Designing an antibody against YfiO

YfiO, also called BamD, is a subunit of the outer membrane protein assembly complex of Enterobacterales. The site of interest is a mostly helical surface that mixes charged and hydrophobic side chains.

The target sequence, which may cover only one domain, is: MPQSVLFFLKNRLAKYELSVAKFYTKRGAYVAVINRVEQMMRDYPDTEATREALVYMENAYKKLGLTQEADKVASLIAANPA

The starting binder is an antibody Fv: VH: QVQLQESGAEVMKPGASVKISCKATGYSFYLYAIEWMKQRPGGGLEYIGEIKPAKGETYYNEKFKGKATFTADTSSNTAYMQLSSLTSEDSAVYYCARELFGMDYWGQGTTLTVSS VL: DIELTQSPATLSVTPGDSVSLSCRASQSVDSYLHWYQQKSHEPPRLLIKYAAIRESGIPSRFSGSGSGTDFTLSINSVETEDFGMYFCGQSNNKPKTFGGGTKLEIK

Backbone model:
Amino acid sequence: MPQSVLFFLKNRLAKYELSVAKFYTKRGAYVAVINRVEQMMRDYPDTEATREALVYMENAYKKLGLTQEADKVASLIAANPA
Amino acid sequence: QVQLQESGAEVMKPGASVKISCKATGYSFYLYAIEWMKQRPGGGLEYIGEIKPAKGETYYNEKFKGKATFTADTSSNTAYMQLSSLTSEDSAVYYCARELFGMDYWGQGTTLTVSS
Amino acid sequence: DIELTQSPATLSVTPGDSVSLSCRASQSVDSYLHWYQQKSHEPPRLLIKYAAIRESGIPSRFSGSGSGTDFTLSINSVETEDFGMYFCGQSNNKPKTFGGGTKLEIK
């Protein structure tokens, strides 16, 4: 499979996972948000959707009272600007 | 798939130094800290410290300052721990693990035996 | 350093039993308490992170609870592959520290 096709497919799959993370955020299912974003970091690490998903992960950690982990996510966001 | 491959078992004499390697594959090496742990037979785990490969930032548990030294080579995705001035108290299995939101992947362990 | 005390030291059970393992911290670690499994000749495996969040791929029979100083790992209906050592570890304060472990063994 050509690398350009593989990259395109990964970006589409990552966008789907981002939409799932957004759904869980709206329902207050913050553990589910974290699990989905961790999966995105494993499977789609270099996609724009994963970079955006970090914002939802940071919020999820804040909502769970895990402020140290939220700060780690904030640092990842700052180190990987768009 | 994520993997941490440690270097092989070592048998060393007191006073020597040893360098244990931890080669990472299957993930963005610079995004995760590498943490090092010591486990003696029948004992629990001890945290030695960590290195963040991107900038080489380190933290050492006070118990291991002067004993352990961490380095990382981002071009080979490999972290290293050097143990100096070995004694029999250093005989243990040494693990590396990657860490960002938990220590989710661990190396297979490196057995170090220090004997005369 | 934050001391983690695990109890009991050994649990002898039959497959199908449900068990609870305790981890008590010498001072509050908030929710920064994690559970690991270690089988013979293997590295530790992360089971539960941040007191109650199950790591991806971990069976639902494993669950964690607690905050502050008292934490519990529960295994509902122990399976034969579950026998081994269980450690808690805290990441609230550096240095990170681990409990002494609980051995889960077949009766």
């Amino acid at each position: 499979m050509p690398q350009s096709v593989l990259f395109f497919l990964k970006n589409r799959l990552a966008k789907y996972e981002l939409s799932v993370a957004k759904f869980y955020t709206k329902r207050g299912a913050y553990v589910a948000v974290i699990n989905r974003v961790e999966q995105m970091m494993r499977d789609y690490p270099d996609t724009e959707a994963t970079r955006e998903a970090l914002v939802y992960m940071e919020n999820a950690y804040k909502k769970l009272g895990l402020t140290q982990e939220a700060d780690k996510v904030a640092s990842l966001i700052a180190a990987n600007p768009a | 798939q994520v993997q941490l491959q440690e270097s092989g078992a070592e048998v060393m004499k007191p006073g020597a130094s040893v360098k244990i390697s931890c080669k990472a594959t299957g993930y963005s090496f610079y995004l995760y800290a590498i943490e090092w742990m010591k486990q003696r037979p029948g004992g629990g785990l001890e945290y030695i410290g960590e290195i963040k490969p991107a900038k080489g930032e380190t933290y050492y548990n006070e118990k291991f300052k002067g004993k352990a030294t961490f380095t990382a080579d981002t071009s080979s995705n490999t972290a290293y721990m050097q143990l100096s001035s070995l004694t029999s108290e250093d005989s243990a299995v040494y693990y590396c693990a990657r860490e960002l939101f938990g220590m989710d992947y661990w190396g297979q362990g490196t057995t170090l035996t220090v004997s005369s | 350093d934050i001391e983690l005390t695990q109890s009991p030291a050994t649990l002898s059970v039959t497959p199908g039993d449900s068990v609870s393992l305790s981890c008590r911290a010498s001072q509050s670690v908030d929710s920064y308490l994690h559970w690991y499994q270690q089988k013979s000749h293997e590295p530790p495996r992360l089971l539960i992170k941040y007191a109650a969040i199950r790591e991806s791929g971990i069976p639902s029979r494993f669950s964690g609870s607690g905050s502050g100083t008292d934490f519990t790992l529960s295994i509902n209906s122990v399976e034969t592959e579950d026998f081994g050592m269980y450690f808690c570890g805290q990441s609230n304060n550096k240095p990170k520290t681990f409990g002494g472990g609980t051995k889960l063994e077949i009766k």

Binder residues carry the label HC (heavy chain) or LC (light chain), and unlabelled residues belong to the target. Numbering runs sequentially along each chain and follows no antibody scheme. All structures and binding effects here are computed, not measured.

At the start, HC F101 in CDR-H3 nestles among M41, M57, Y61, E69, K72, V73 and L76, while HC E99 forms a salt bridge with K72. LC Y32 and LC Y50 rest on L66 and E69, and LC K49 pairs with E38. Each mutant is built on the baseline, the best design so far, and compared with it.

The first mutant, LC S56H in CDR-L2, scores above the starting design. Serine only grazes R42, whereas histidine reaches far enough to lie against it and form a hydrogen bond, which probably explains the gain. This becomes the baseline.

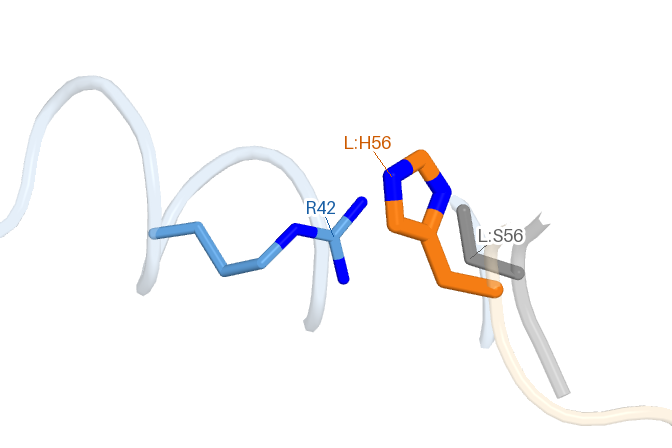
LC S56H beside R42, with the old side chain in gray, the new one in orange and the target in blue. Throughout, dashed lines are the polar contacts of just the one model drawn; the description keeps to bonds found in a majority of the models.

Combining LC S31L and LC Y32R in CDR-L1 is expected to enhance affinity. Leucine turns a glancing touch on L66 into hydrophobic packing. Arginine gives up tyrosine's hydrogen bonds to the backbone of T67 and Q68, but stays against L66 and Q68 and adds a salt bridge with E69. LC N92 also loses a hydrogen bond to Q68. Either replacement could be responsible for the net benefit, and both are carried forward.

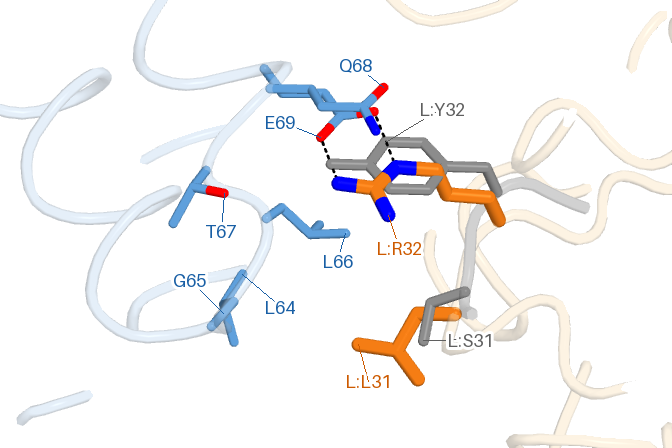
LC S31L and LC Y32R beside the target stretch from L64 to E69.

With HC F101P, predicted binding is much weaker. The phenylalanine ring lies against M57, Y61, E69, K72 and V73, while the compact proline merely brushes E38 and Y61. New contacts elsewhere, including HC Y32 on M41, apparently cannot make up the loss, and the baseline stands.

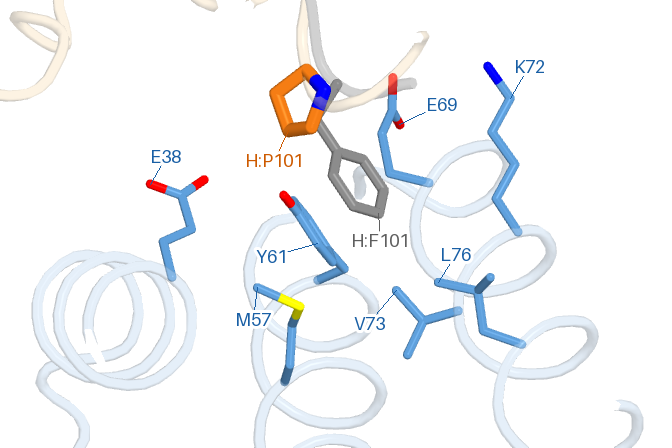
HC F101P with M57, Y61, E69, K72 and V73.

The mutant carrying HC F101R, LC R32K and the framework replacement LC K49L scores far below the baseline. It has no reliable modelled pose, so its new contacts are unknown. Plausible costs are a charge placed in a partly hydrophobic patch and the removal of the lysine that pairs with E38.

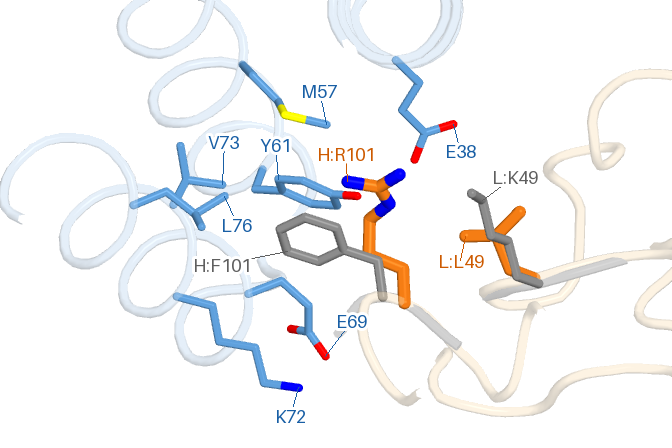
HC F101R and LC K49L laid onto the baseline pose, near E38, Y61 and E69.

Together, HC E99D and HC F101P are predicted to destabilize the complex greatly. The antibody cannot be placed with confidence. The pair shortens the acid that reaches K72 and removes the ring on Y61, although the proline alone is already very costly in this baseline.

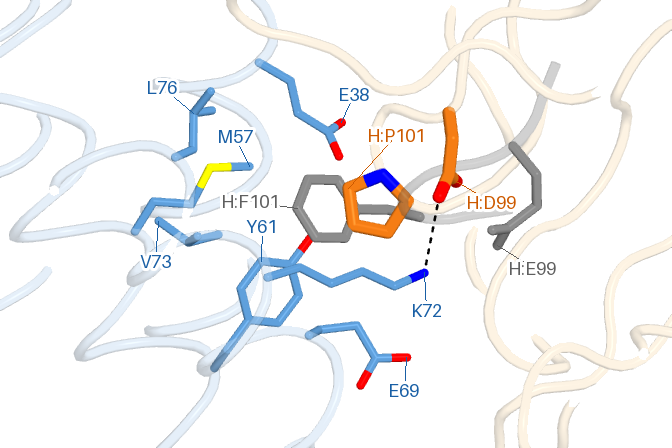
HC E99D and HC F101P with Y61, E69 and K72.

Pairing HC L100V with LC R32E is expected to reduce affinity sharply. In the baseline, HC L100 touches L76 and hydrogen-bonds to K72 through its backbone. The mutant's pose is uncertain, but swapping the positive partner of E69 for another acid suggests repulsion. The valine's share is unknown.

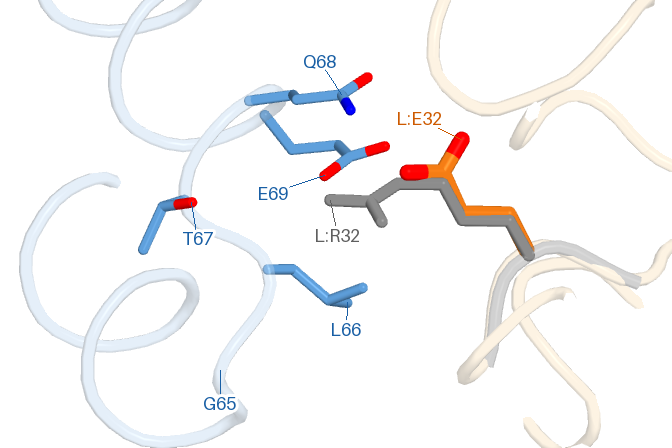
LC R32E laid onto the baseline pose, beside L66, Q68 and E69.

LC Y50K, in CDR-L2, scores far below the baseline. Tyrosine covers L66 and E69 and hydrogen-bonds to the latter. Lysine makes a salt bridge with E69 but leaves L66, and the contacts of LC R32 with L66 and HC F101 with K72 disappear too. An extra charge pair seems a poor trade for a ring that may support the surrounding packing.

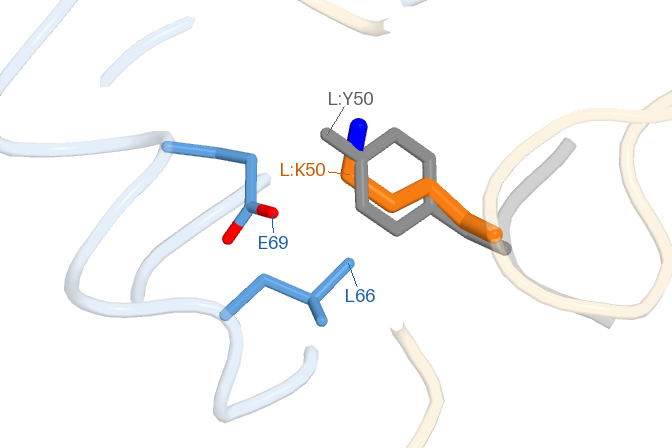
LC Y50K with L66 and E69.

For LC L31F with LC R32P, predicted binding is far weaker, and no dependable pose emerges. Both baseline residues lean on L66. Proline cannot keep the salt bridge to E69 and may distort the loop, while phenylalanine may fit less well than leucine.

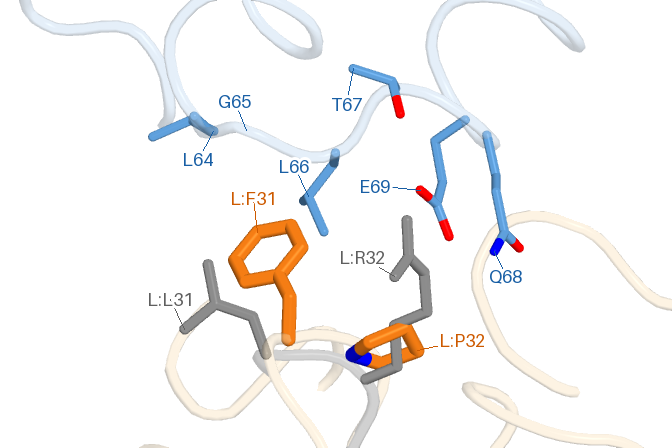
LC L31F and LC R32P laid onto the baseline pose, along L64 to E69.

The combination of HC F101N and LC I53L scores below the baseline. Asparagine holds on to Y61 and E69 and adds a hydrogen bond to the E69 backbone, but lets go of M57, K72 and V73. In CDR-L2, leucine meets V31 just as isoleucine does, so the lost heavy-chain packing is the likelier cause.

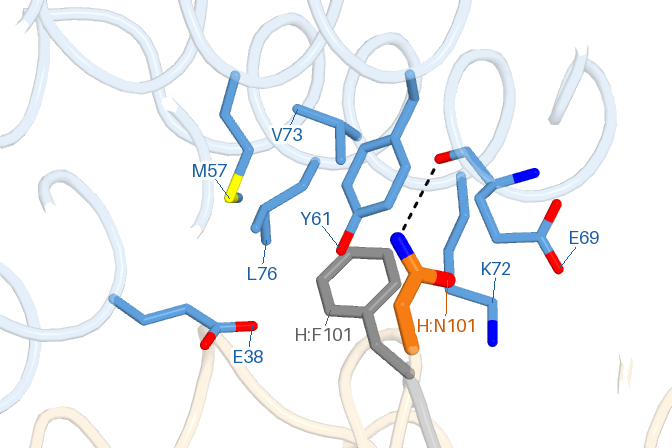
HC F101N among M57, Y61, E69, K72 and V73.

LC R32H plus LC H56Y is predicted to destabilize the complex substantially. The new histidine still touches L66, but loses Q68 and offers E69 a hydrogen bond in place of a salt bridge. The tyrosine stays against R42. A mostly neutral histidine may suit E69 less well, though the whole pose shifts, which makes the cause hard to locate.

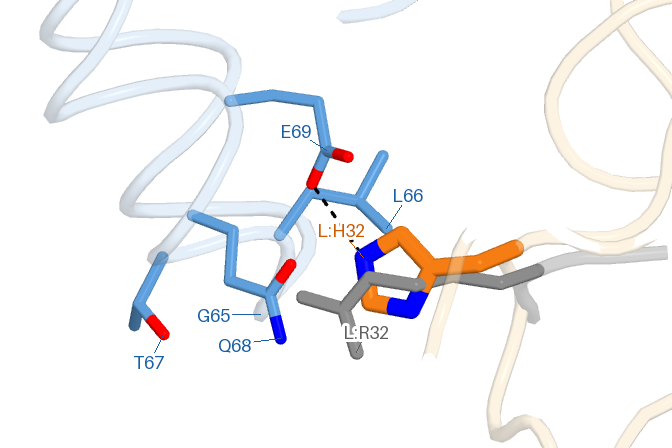
LC R32H with L66, Q68 and E69.

Introducing HC F101Y and LC L31Y makes predicted binding much weaker. With no trustworthy pose, contacts cannot explain the result. Both replacements add bulk and a hydroxyl where nonpolar side chains sit against the target, near Y61 and L66 respectively, and either might be hard to accommodate.

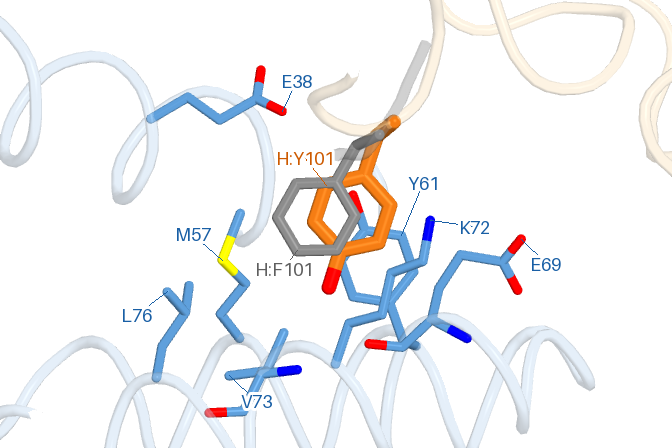
HC F101Y laid onto the baseline pose, near M57, Y61 and V73.

On its own, HC E99D scores about level with the baseline and is not kept. The shorter aspartate loses the salt bridge with K72 and finds no lasting partner, so that bridge seems to contribute little. This also points to the proline as the main problem in the earlier mutant with HC E99D and HC F101P.

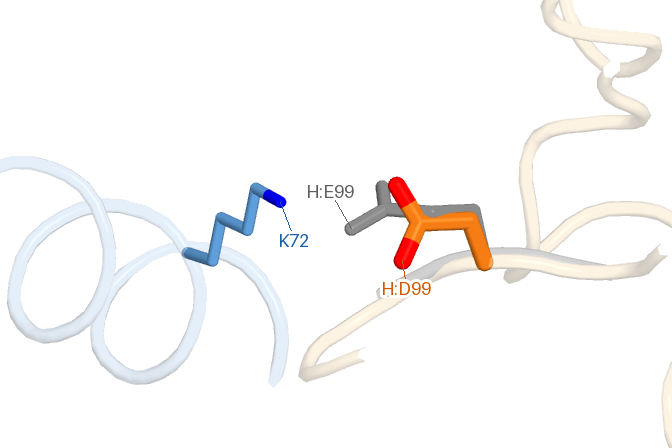
HC E99D beside K72.

The triple replacement HC L100S, LC R32S and LC I53V is expected to reduce affinity greatly. All three side chains shrink, at positions that touch L76, the L66 to E69 stretch and V31, respectively. Lost packing and a lost salt bridge are reasonable suspects, but the pose is too uncertain to say.

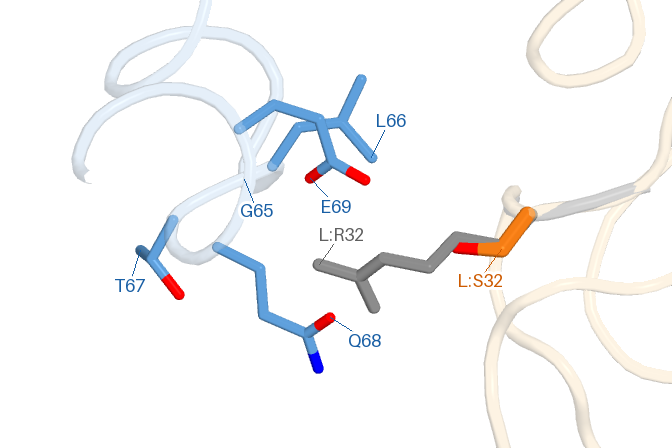
LC R32S laid onto the baseline pose, beside L66, Q68 and E69.

HC F101Y with the reversion LC R32Y scores far below the baseline and yields no reliable pose. The reversion removes a positive partner for E69, and the heavy-chain hydroxyl may crowd the patch around Y61. Both mutants containing HC F101Y fare badly, though neither tests it alone.

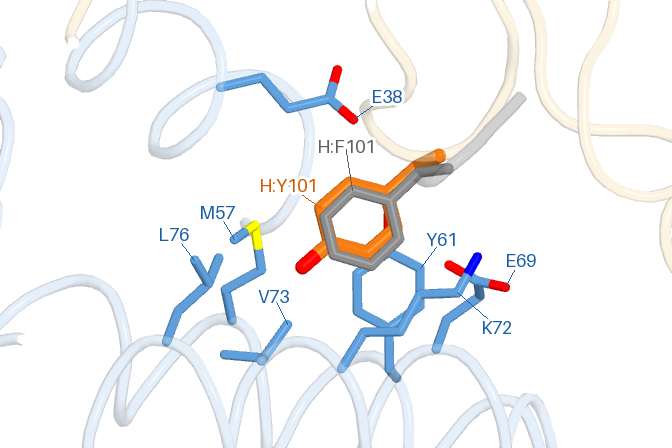
HC F101Y with M57, Y61, E69 and V73.

A mutant with HC Y32F, HC F101P and LC E55Q is predicted to stabilize the complex. In CDR-H1, HC Y32 has no lasting target contact, but the more hydrophobic phenylalanine settles on M41 and L76. Proline covers less than the ring it replaces, yet now sits against Y61 and E69. In CDR-L2, glutamine removes a negative charge close to E38. Around them, HC L31 moves from L76 to A79 and HC L100 meets E38, while LC K96 comes near the like-charged K72.

Since HC F101P alone scores far below the same baseline, one or both companions must compensate, perhaps through new hydrophobic packing or relief of repulsion. All three replacements enter the baseline.

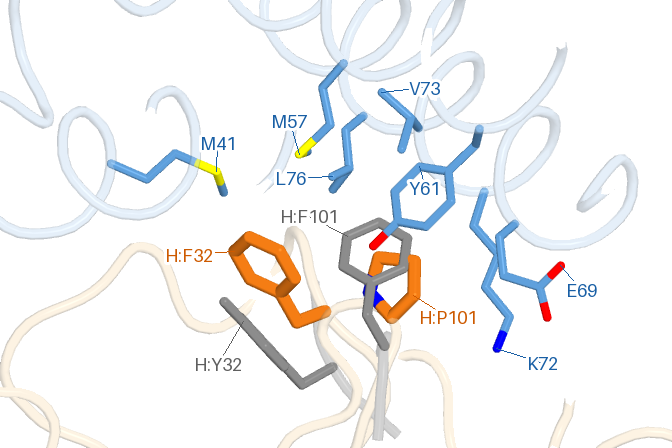
HC Y32F and HC F101P with M41, Y61, E69 and L76.

HC E57S, in CDR-H2, leaves predicted binding essentially unchanged. Neither side chain makes steady contact with the target, which fits a neutral result, and the replacement is not retained.

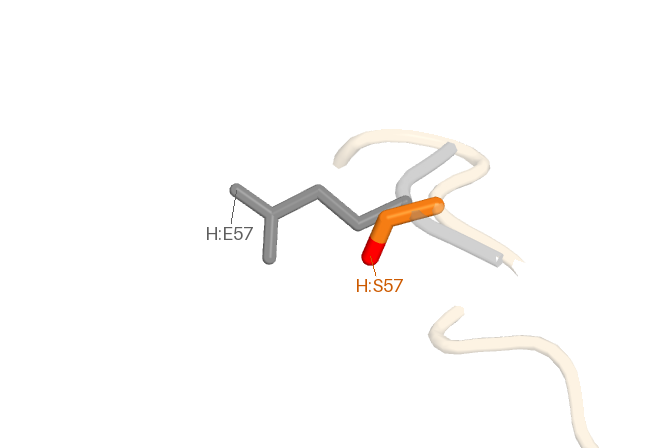
HC E57S, with no target residue close enough to be drawn.

The best design therefore carries HC Y32F, HC F101P, LC S31L, LC Y32R, LC E55Q and LC S56H. It scores far above the start, and its interface is modelled with confidence.

Its sequence is: VH: QVQLQESGAEVMKPGASVKISCKATGYSFYLFAIEWMKQRPGGGLEYIGEIKPAKGETYYNEKFKGKATFTADTSSNTAYMQLSSLTSEDSAVYYCARELPGMDYWGQGTTLTVSS VL: DIELTQSPATLSVTPGDSVSLSCRASQSVDLRLHWYQQKSHEPPRLLIKYAAIRQHGIPSRFSGSGSGTDFTLSINSVETEDFGMYFCGQSNNKPKTFGGGTKLEIK

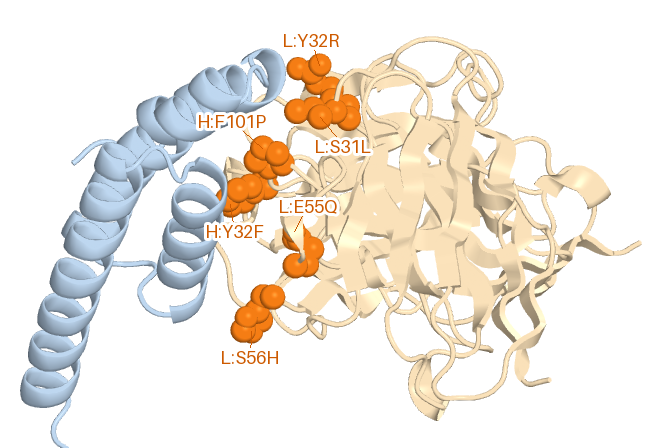
The final complex, with the target in pale blue, the binder in pale orange and side chains that differ from the start as orange spheres.

Against this target, the predictions favor a light chain that combines packing on L66 with polar bonds to E69, supplied by the long, positive LC R32 and the aromatic LC Y50. They also favor LC H56 over serine for reaching R42. Near E38, the best design has the positive LC K49 and the neutral LC Q55, although neither position is tested alone.

On the heavy chain, they favor nonpolar coverage of the helical face: either HC F101 in the patch around Y61 or, better, HC P101 there with HC F32 on M41 and L76, accompanied by LC Q55. The salt bridge from HC E99 to K72 appears dispensable. The predictions argue against trading LC Y50 for lysine or shrinking HC F101 without compensation. More tentatively, because the evidence comes from combined replacements, they also disfavor giving up LC R32 or putting a polar or charged side chain at HC position 101.